Reading substitutions in a nanobody against a cullin neddylation domain

The target is a cullin neddylation domain-containing protein from Rotaria sordida; the sequence used may be just one domain of it.

Target sequence: MVIQAPIVRIMKDRETFKHELLIQEVIKQLSSRFEPKISVIEGCIDILIEKECLQRNPKETDVLFYLG

The site combines strand residues (T16, F17, K18, Q55, V63, F65, Y66), loop residues (E15, N57 to E60, L67) and helical residues (K12 to R14, L21). The binder is a 125-residue nanobody, numbered sequentially rather than by an antibody scheme.

Starting nanobody: QVQLVESGGGSVQAGGSLRLSCAASGSIDDNYFYGWFRQAPGKEREGVAALLPVIGRTYYANSVKGRFTVSLDNAKNTVYLQMNSLKPEDTALYYCAARDVSTGRALDPAEYDYWGQGTQVTVSA

In silico complex, binder last:
């Protein structure tokens, strides 16, 4: 769950954010420690959507909303 | 382009209620944020409540949570702010605002592009 925590922190702060920008920001924040694979970040995003912590905009699926 | 017109402001004693209306000149777009903001004399404009129709989500400042309710009437292209249990500290010029869905926080006034003229709410002790 190392990658889920920064995803949640970023989305809680931004509230509405683009999927690609979220991936870039996660990589940026973790870069001093390691470079996570994009596939792992995307998997964590999918888990958070499944948990209803995040939701995609149904009209613009590259936009994510923080639900909590 | 969206034009917004607020109404429903007025004077009320503490504990009272008011309902503000925000009529949009164009159709309500589900993919927009619609927000209520307020500015008291000598203070910065602050977010009060917002609605994101595309996912049916509402947002409230902590100071108004449980007392204020934002809602939408699609048939009338009107956003409402129901204000209950009003306090003197709610006294302010209230604005309706709109922005498209992009990035940013729902209650951040810097994120909003379209603004109404404002309607005064005055709550006496």
């Amino acid at each position: 769950m190392v990658i889920q925590a920064p995803i949640v922190r970023i989305m809680k702060d931004r509230e509405t954010f683009k999927h690609e920008l979220l991936i870039q920001e996660v990589i940026k924040q973790l870069s001093s420690r390691f470079e996570p694979k994009i596939s792992v970040i995307e998997g964590c995003i999918d888990i958070l959507i499944e948990k209803e912590c995040l939701q995609r905009n149904p009209k613009e699926t590259d936009v994510l909303f923080y639900l909590g | 382009q969206v034009q917004l017109v607020e109404s429903g402001g007025g004077s009320v004693q503490a504990g009272g209620s008011l309902r503000l209306s925000c009529a949009a000149s164009g159709s309500i777009d589900d993919n927009y944020f619609y927000g209520w903001f307020r500015q008291a004399p000598g203070k910065e404009r602050e977010g009060v409540a917002a609605l994101l129709p595309v996912i049916g989500r509402t947002y409230y400042a902590n100071s108004v949570k449980g007392r204020f309710t934002v809602s939408l009437d699609n048939a009338k292209n009107t956003v409402y702010l129901q204000m209950n249990s009003l306090k003197p500290e709610d006294t302010a010029l209230y604005y309706c605002a709109a922005r498209d869905v992009s990035t940013g926080r729902a209650l951040d006034p810097a994120e909003y592009d379209y603004w109404g003229q404002g309607t005064q709410v005055t709550v006496s002790a």

All structures and outcomes here are computed, and no experiment has confirmed them. Each candidate is compared with the parent sequence, the best design so far. Substitutions are always in the binder, and target residues are marked as such.

Problem. What does I55R+G104F, spanning CDR2 and CDR3, do to the starting design?

Solution. It ranks far lower and yields no reliable pose. In the parent, I55 packs against target Q55 and F65, while G104 hydrogen-bonds backbone to backbone with target T16. Charge on a greasy patch or bulk beside the strand could each be responsible.

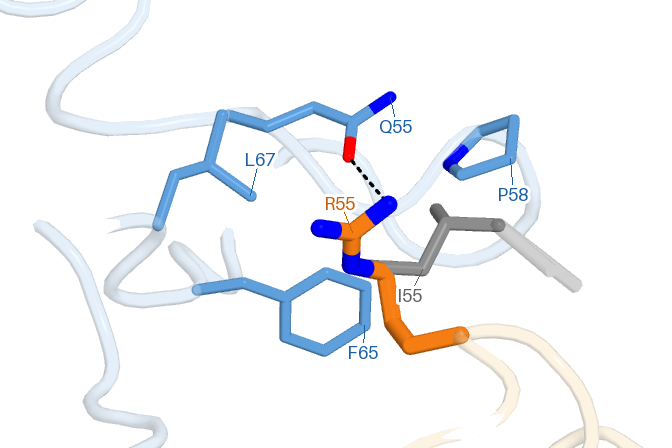
I55R is shown near target Q55, P58, F65 and L67, with the old side chain gray, the new one orange and target residues blue. Each close-up shows one of several predicted models, with close polar atoms joined by dashes; the description keeps to bonds found in a majority of the models.

Problem. How does T103M+R105H in CDR3 compare?

Solution. The ranking is essentially unchanged, and the parent stays. T103 packs only on target F17, whereas methionine also reaches target T16, K18 and L21. Histidine keeps arginine's hydrogen bond to the target D13 backbone but loses another to target K12 and the salt bridge with target E15. Binder V54 also leaves target F65. Gains and losses plausibly cancel.

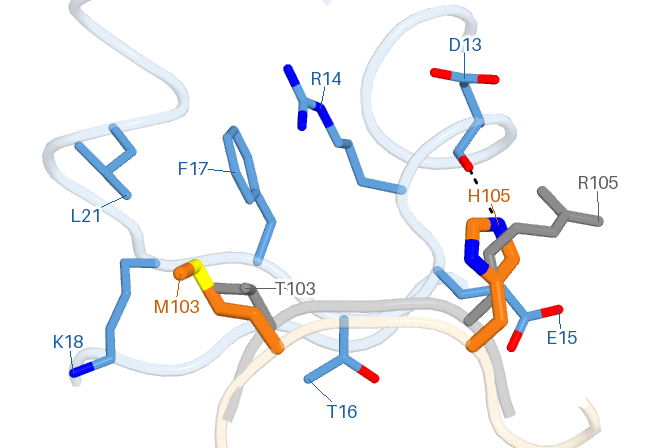
T103M and R105H are shown with target D13 through K18 and L21.

Problem. What follows from V101N+S102T+G104H, all in CDR3?

Solution. The candidate is a much poorer predicted binder. T102 makes hydrogen bonds to target T16, N57 and E60, where serine hardly made contact. But N101 abandons valine's packing on target F65, and H104 loses glycine's bonds to target T16. New polar contacts apparently cannot repay these losses.

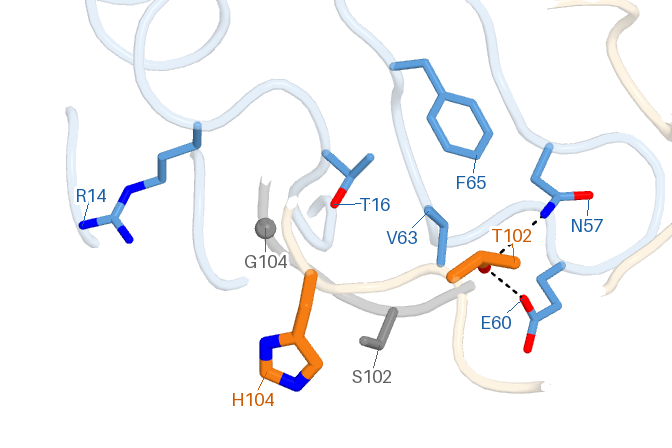
S102T and G104H appear with target T16, N57, E60 and F65.

Problem. What about N31L+I55L+G104S, one substitution in each CDR?

Solution. This ranks far lower, with no dependable binding geometry. Leucine cannot reproduce the side-chain hydrogen bonds from N31 to target N57 and E60, and it reshapes position 55 against target F65. The strand-pairing glycine goes too, so the cause cannot be isolated.

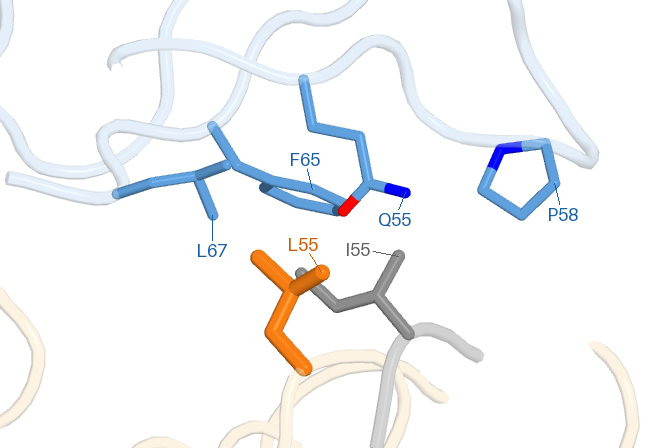
I55L is drawn with target Q55, P58, F65 and L67.

Problem. How does the CDR3 pair V101N+G104L fare?

Solution. It is predicted to destabilize the complex severely, and no convincing pose emerges. A polar amide probably suits target F65 less well than valine, and leucine may crowd the backbone pairing with target T16.

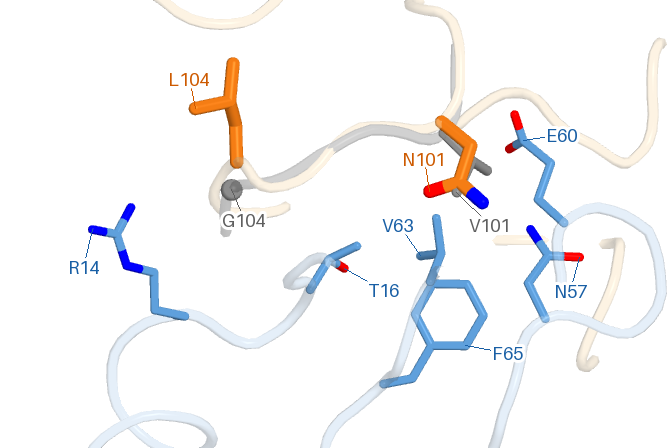
V101N and G104L are shown near target T16, V63 and F65.

Problem. Where does V54E+T103S+G104H, in CDR2 and CDR3, rank?

Solution. Far below the parent, and its placement is uncertain. V54 nestles against target N57, P58, K59 and F65, where a carboxylate might be costly to bury despite the lysine. Serine offers target F17 less surface than threonine, and the glycine is replaced again.

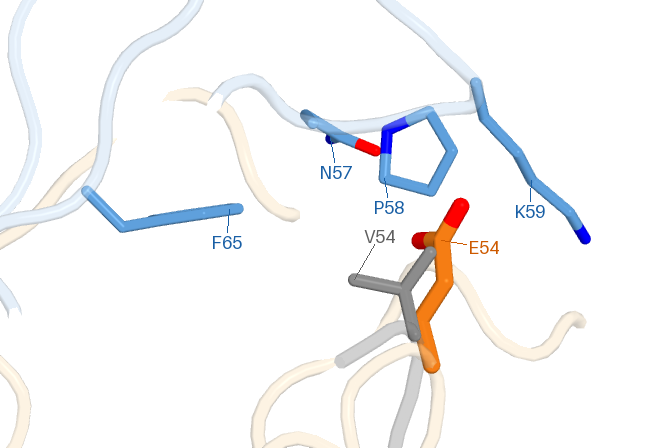
V54E, overlaid on the parent's pose, is shown with target N57, P58, K59 and F65.

Problem. What happens with Y59R in CDR2 and G104Q in CDR3?

Solution. Y59R+G104Q ranks far lower and has no trustworthy pose. Y59 only grazes target E15, so arginine might seem a natural partner for that acid. Any benefit could be masked by disturbing the pairing between G104 and target T16.

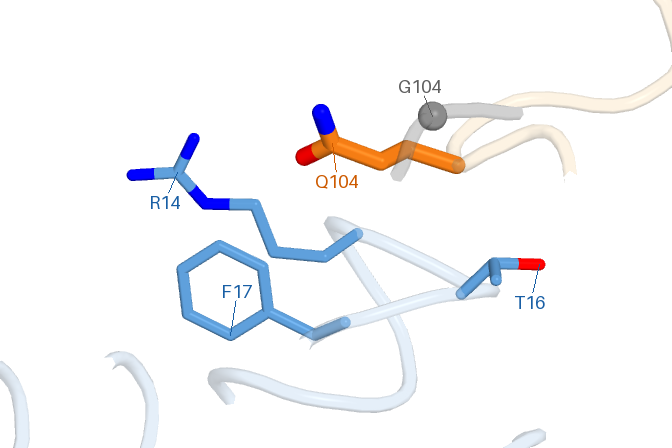
G104Q, overlaid on the parent's pose, is shown with target R14, T16 and F17.

Problem. What do the larger side chains of N31Y+G104Y+A106R, in CDR1 and CDR3, bring?

Solution. A much poorer predicted binder, which cannot be placed reliably. N31 bonds to target N57 and E60, while G104 and A106 use their backbones to bind target T16 and E15. Such close approaches may leave little room for bulk.

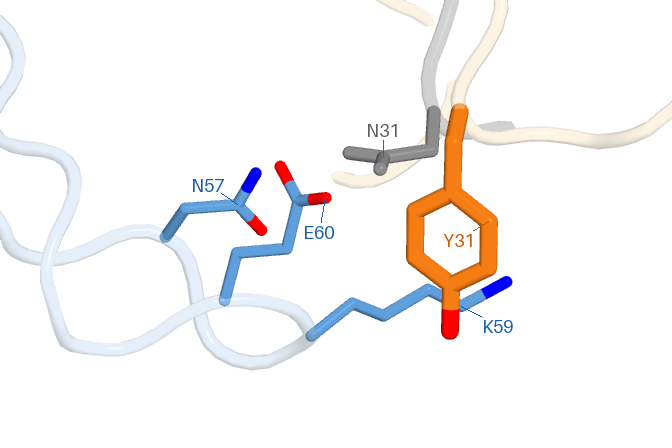
N31Y, overlaid on the parent's pose, is shown with target N57, K59 and E60.

Problem. How does V54I+S102G, in CDR2 and CDR3, compare?

Solution. It ranks higher and becomes the parent sequence. I54 retains packing on target P58, K59 and F65, though not N57. Position 102 remains marginal, while binder T103 gains packing on target T16. Isoleucine may fill its niche better, or glycine may let CDR3 settle; the two effects are not separated.

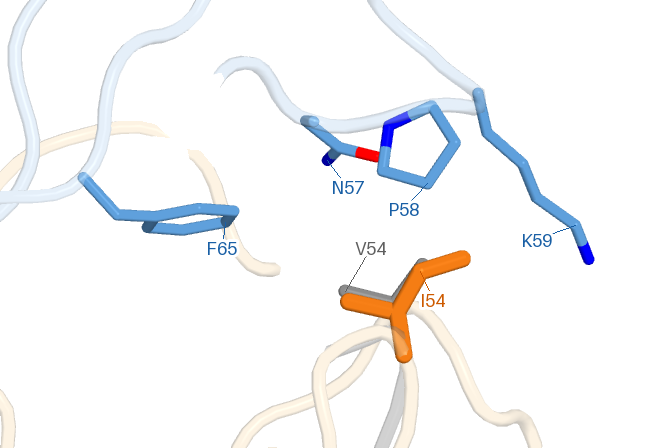
V54I is shown with target N57, P58, K59 and F65.

Problem. What does I55L+Y59R+T103V, in CDR2 and CDR3, do to this parent?

Solution. The ranking falls sharply, and no reliable pose remains. T103 packs on target T16, F17 and K18, and valine preserves its shape but removes its hydroxyl. Leucine changes the branching against target F65, and Y59 loses its ring. Even with G104 intact, the combination is poorly tolerated.

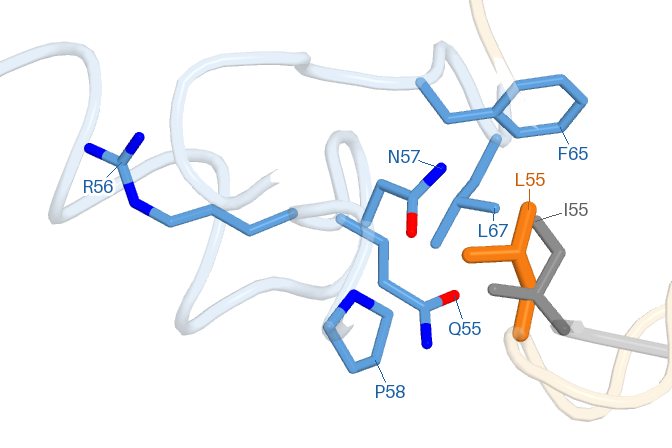
I55L appears with target Q55 through P58, F65 and L67.

Problem. What is the effect of Y59F+V101A+T103Q, in the same two loops?

Solution. It is predicted to destabilize the complex greatly. F59 stays peripheral and Q103 still packs on target F17 and K18, but A101 only brushes target F65. Binder I54 also loses that ring, and binder R57 loses its hydrogen bond to target L67. Thinner coverage of the aromatic patch is a likely cause.

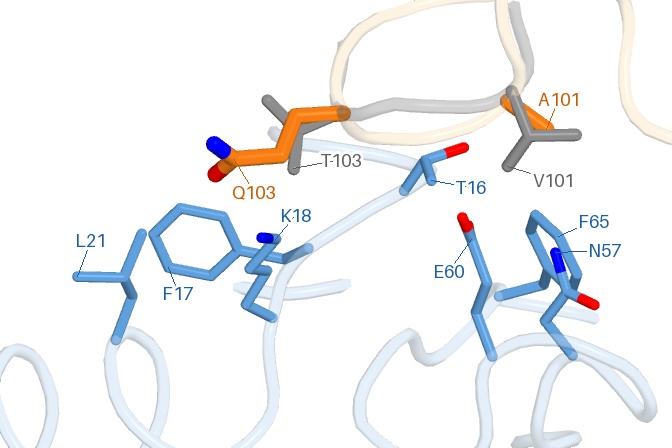
V101A and T103Q are shown with target T16, F17, K18 and F65.

Problem. How does G56D+R57K in CDR2 fare together with T103Q in CDR3?

Solution. This is a better predicted binder, and all three substitutions enter the parent sequence. Q103 gives up threonine's packing on target T16, keeps F17 and K18, and adds a hydrogen bond to the target K18 backbone. Position 56 makes no lasting contact before or after. K57 packs on target L67 without arginine's hydrogen bond, and binder G104 loses a bond to target T16 but keeps the backbone pairing. Glutamine's new bond may help, though T103Q is never tested alone.

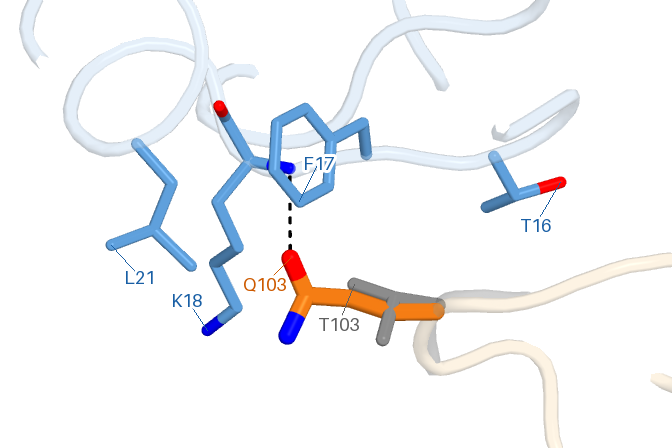
T103Q is drawn with target T16, F17, K18 and L21.

Problem. What comes of D30G+Q103R, in CDR1 and CDR3?

Solution. The candidate ranks far lower, without a credible pose. Glycine removes the salt bridge from D30 to target K59, and arginine puts positive charge where glutamine lay against target K18. Both changes look electrostatically unfavorable.

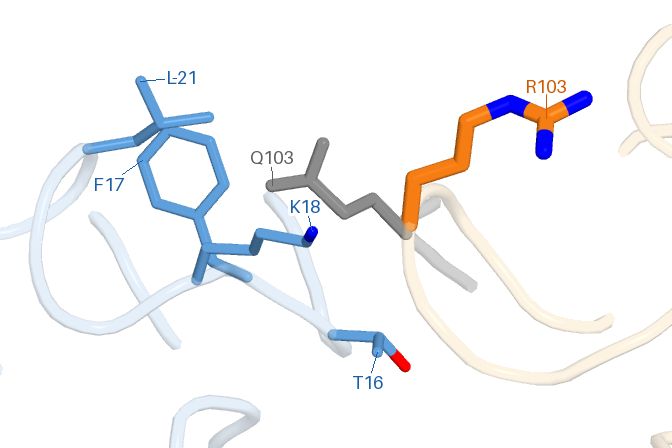
Q103R is shown with target T16, F17, K18 and L21.

Problem. And D30Y+V101I+G104L, again in CDR1 and CDR3?

Solution. It is a far poorer predicted binder, with no settled pose. Tyrosine cannot form the salt bridge with target K59, and leucine may obstruct pairing with target T16. That leaves isoleucine's fit on target F65 unknown.

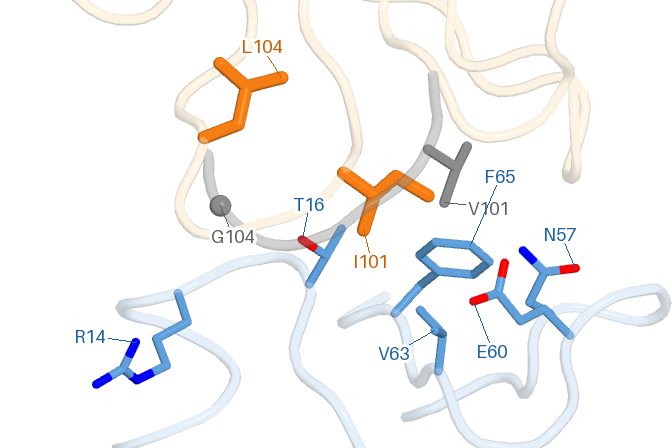
V101I and G104L appear with target T16, V63 and F65.

Problem. How do the charge changes in D30E+F33K+R105G, across CDR1 and CDR3, play out?

Solution. The result ranks far lower. E30 preserves the salt bridge with target K59, and K33 loses only a faint contact with target T16. G105, however, forfeits the salt bridge with target E15 and the bond to target D13, while binder D100 comes near the like-charged target E60. Since R105H lost that bridge in a candidate that held its rank, the bridge alone probably does not explain the fall.

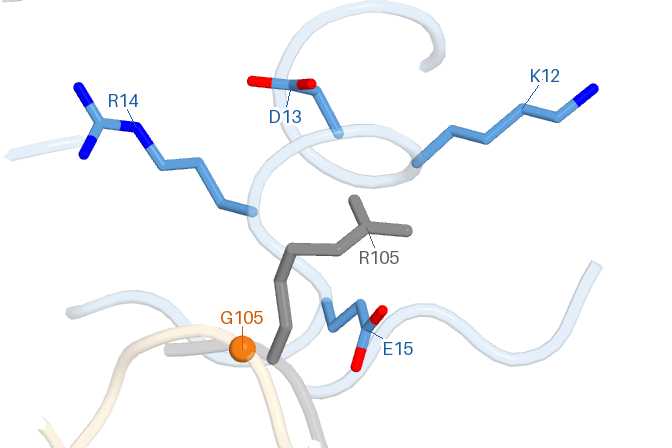
R105G is shown with target K12, D13, R14 and E15.

Problem. Where does I55L+Y59L+R105H, in CDR2 and CDR3, land?

Solution. Far below the parent, with no reliable pose. Histidine at 105, facing target E15, was tolerated beside T103M, so suspicion leans toward the CDR2 changes. Every I55L candidate so far loses its pose, suggesting that shape matters against target F65.

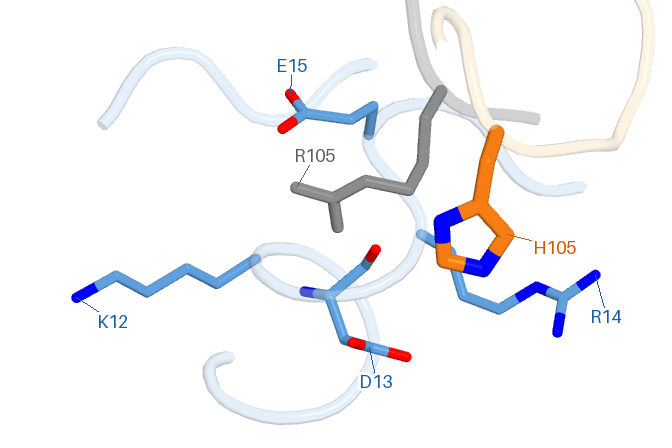
R105H is drawn with target K12, D13, R14 and E15.

Problem. What does G102I+G104S+R105A do within CDR3?

Solution. It is predicted to destabilize the complex strongly, leaving the pose unresolved. Alanine cannot replace arginine's side-chain bonds to target D13 and E15, and losing both glycines may restrict the loop's path along target T16.

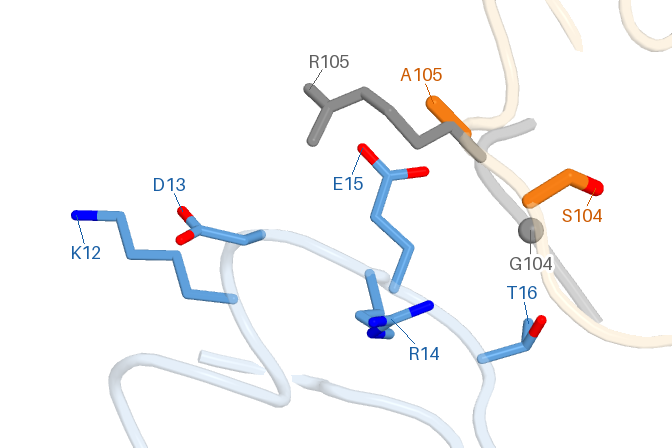
G104S and R105A are shown with target K12 through T16.

Problem. How does F33W+G104M, in CDR1 and CDR3, compare?

Solution. It ranks much lower. W33, like phenylalanine, only skims target T16. M104 still hydrogen-bonds to that residue, but the backbone-to-backbone pairing disappears, as does the salt bridge from binder R105 to target E15. A side chain at 104 may displace this stretch of loop.

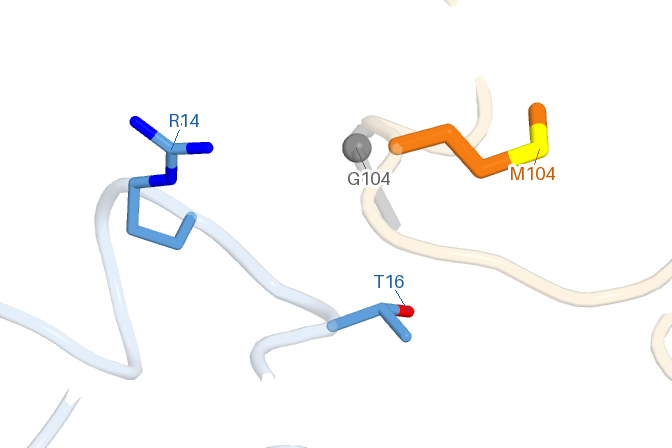
G104M is shown with target R14 and T16.

Problem. What follows from D30S+Y59F+G102T, spread over all three CDRs?

Solution. The candidate is a much poorer predicted binder. S30 loses the salt bridge with target K59, F59 drifts from target E15, and T102 makes only glancing contacts. Binder Q103 loses its packing and hydrogen bond at target K18, and a regained bond from binder G104 to target T16 apparently does not compensate.

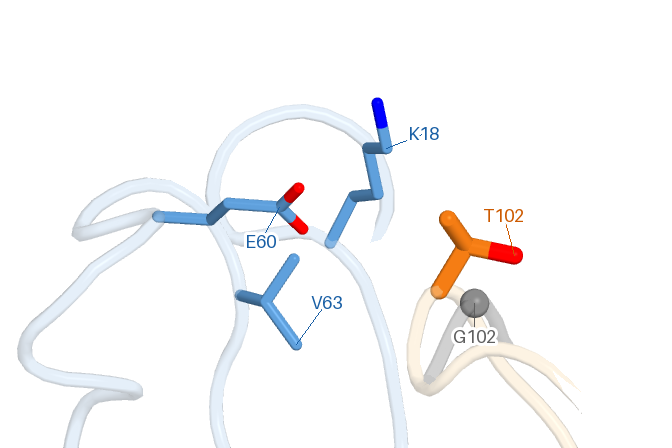
G102T is shown with target K18, E60 and V63.

The best design carries V54I+G56D+R57K+S102G+T103Q. It ranks far higher than the start, and its predicted interface is moderately confident.

Final nanobody: QVQLVESGGGSVQAGGSLRLSCAASGSIDDNYFYGWFRQAPGKEREGVAALLPIIDKTYYANSVKGRFTVSLDNAKNTVYLQMNSLKPEDTALYYCAARDVGQGRALDPAEYDYWGQGTQVTVSA

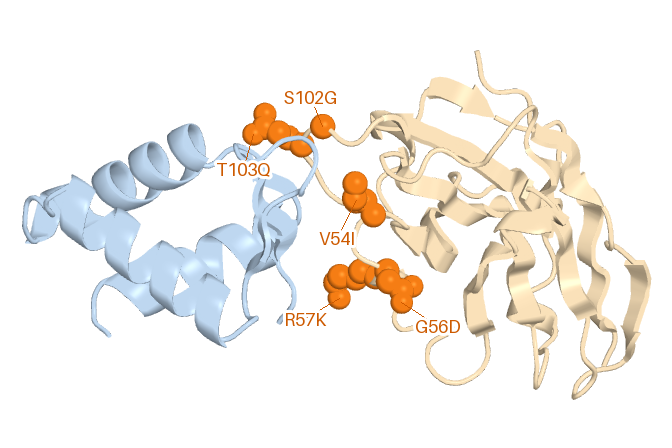
The final complex is shown with the target pale blue, the binder pale orange and side chains that differ from the start as orange spheres.

What does this target want? The predictions favor hydrophobic coverage of target F65 by binder L52, I54, I55 and V101, with K57 resting on target L67. They favor a CDR3 that follows the target's backbone: glycine at 104 pairing with target T16, glutamine at 103 bonding to target K18, and a small residue at 102. Around these, binder R105 and A106 engage target E15, an acid at binder position 30 meets target K59, and the amide of binder N31 bonds to target N57.

The predictions argue against any side chain at 104, polar or smaller residues on the target F65 patch, leucine at 55, and loss of the acid at 30. Every candidate replacing Y59 also ranks far lower, which its slight contact does not explain. Because substitutions always come in groups, these are inferences from recurring patterns rather than isolated effects.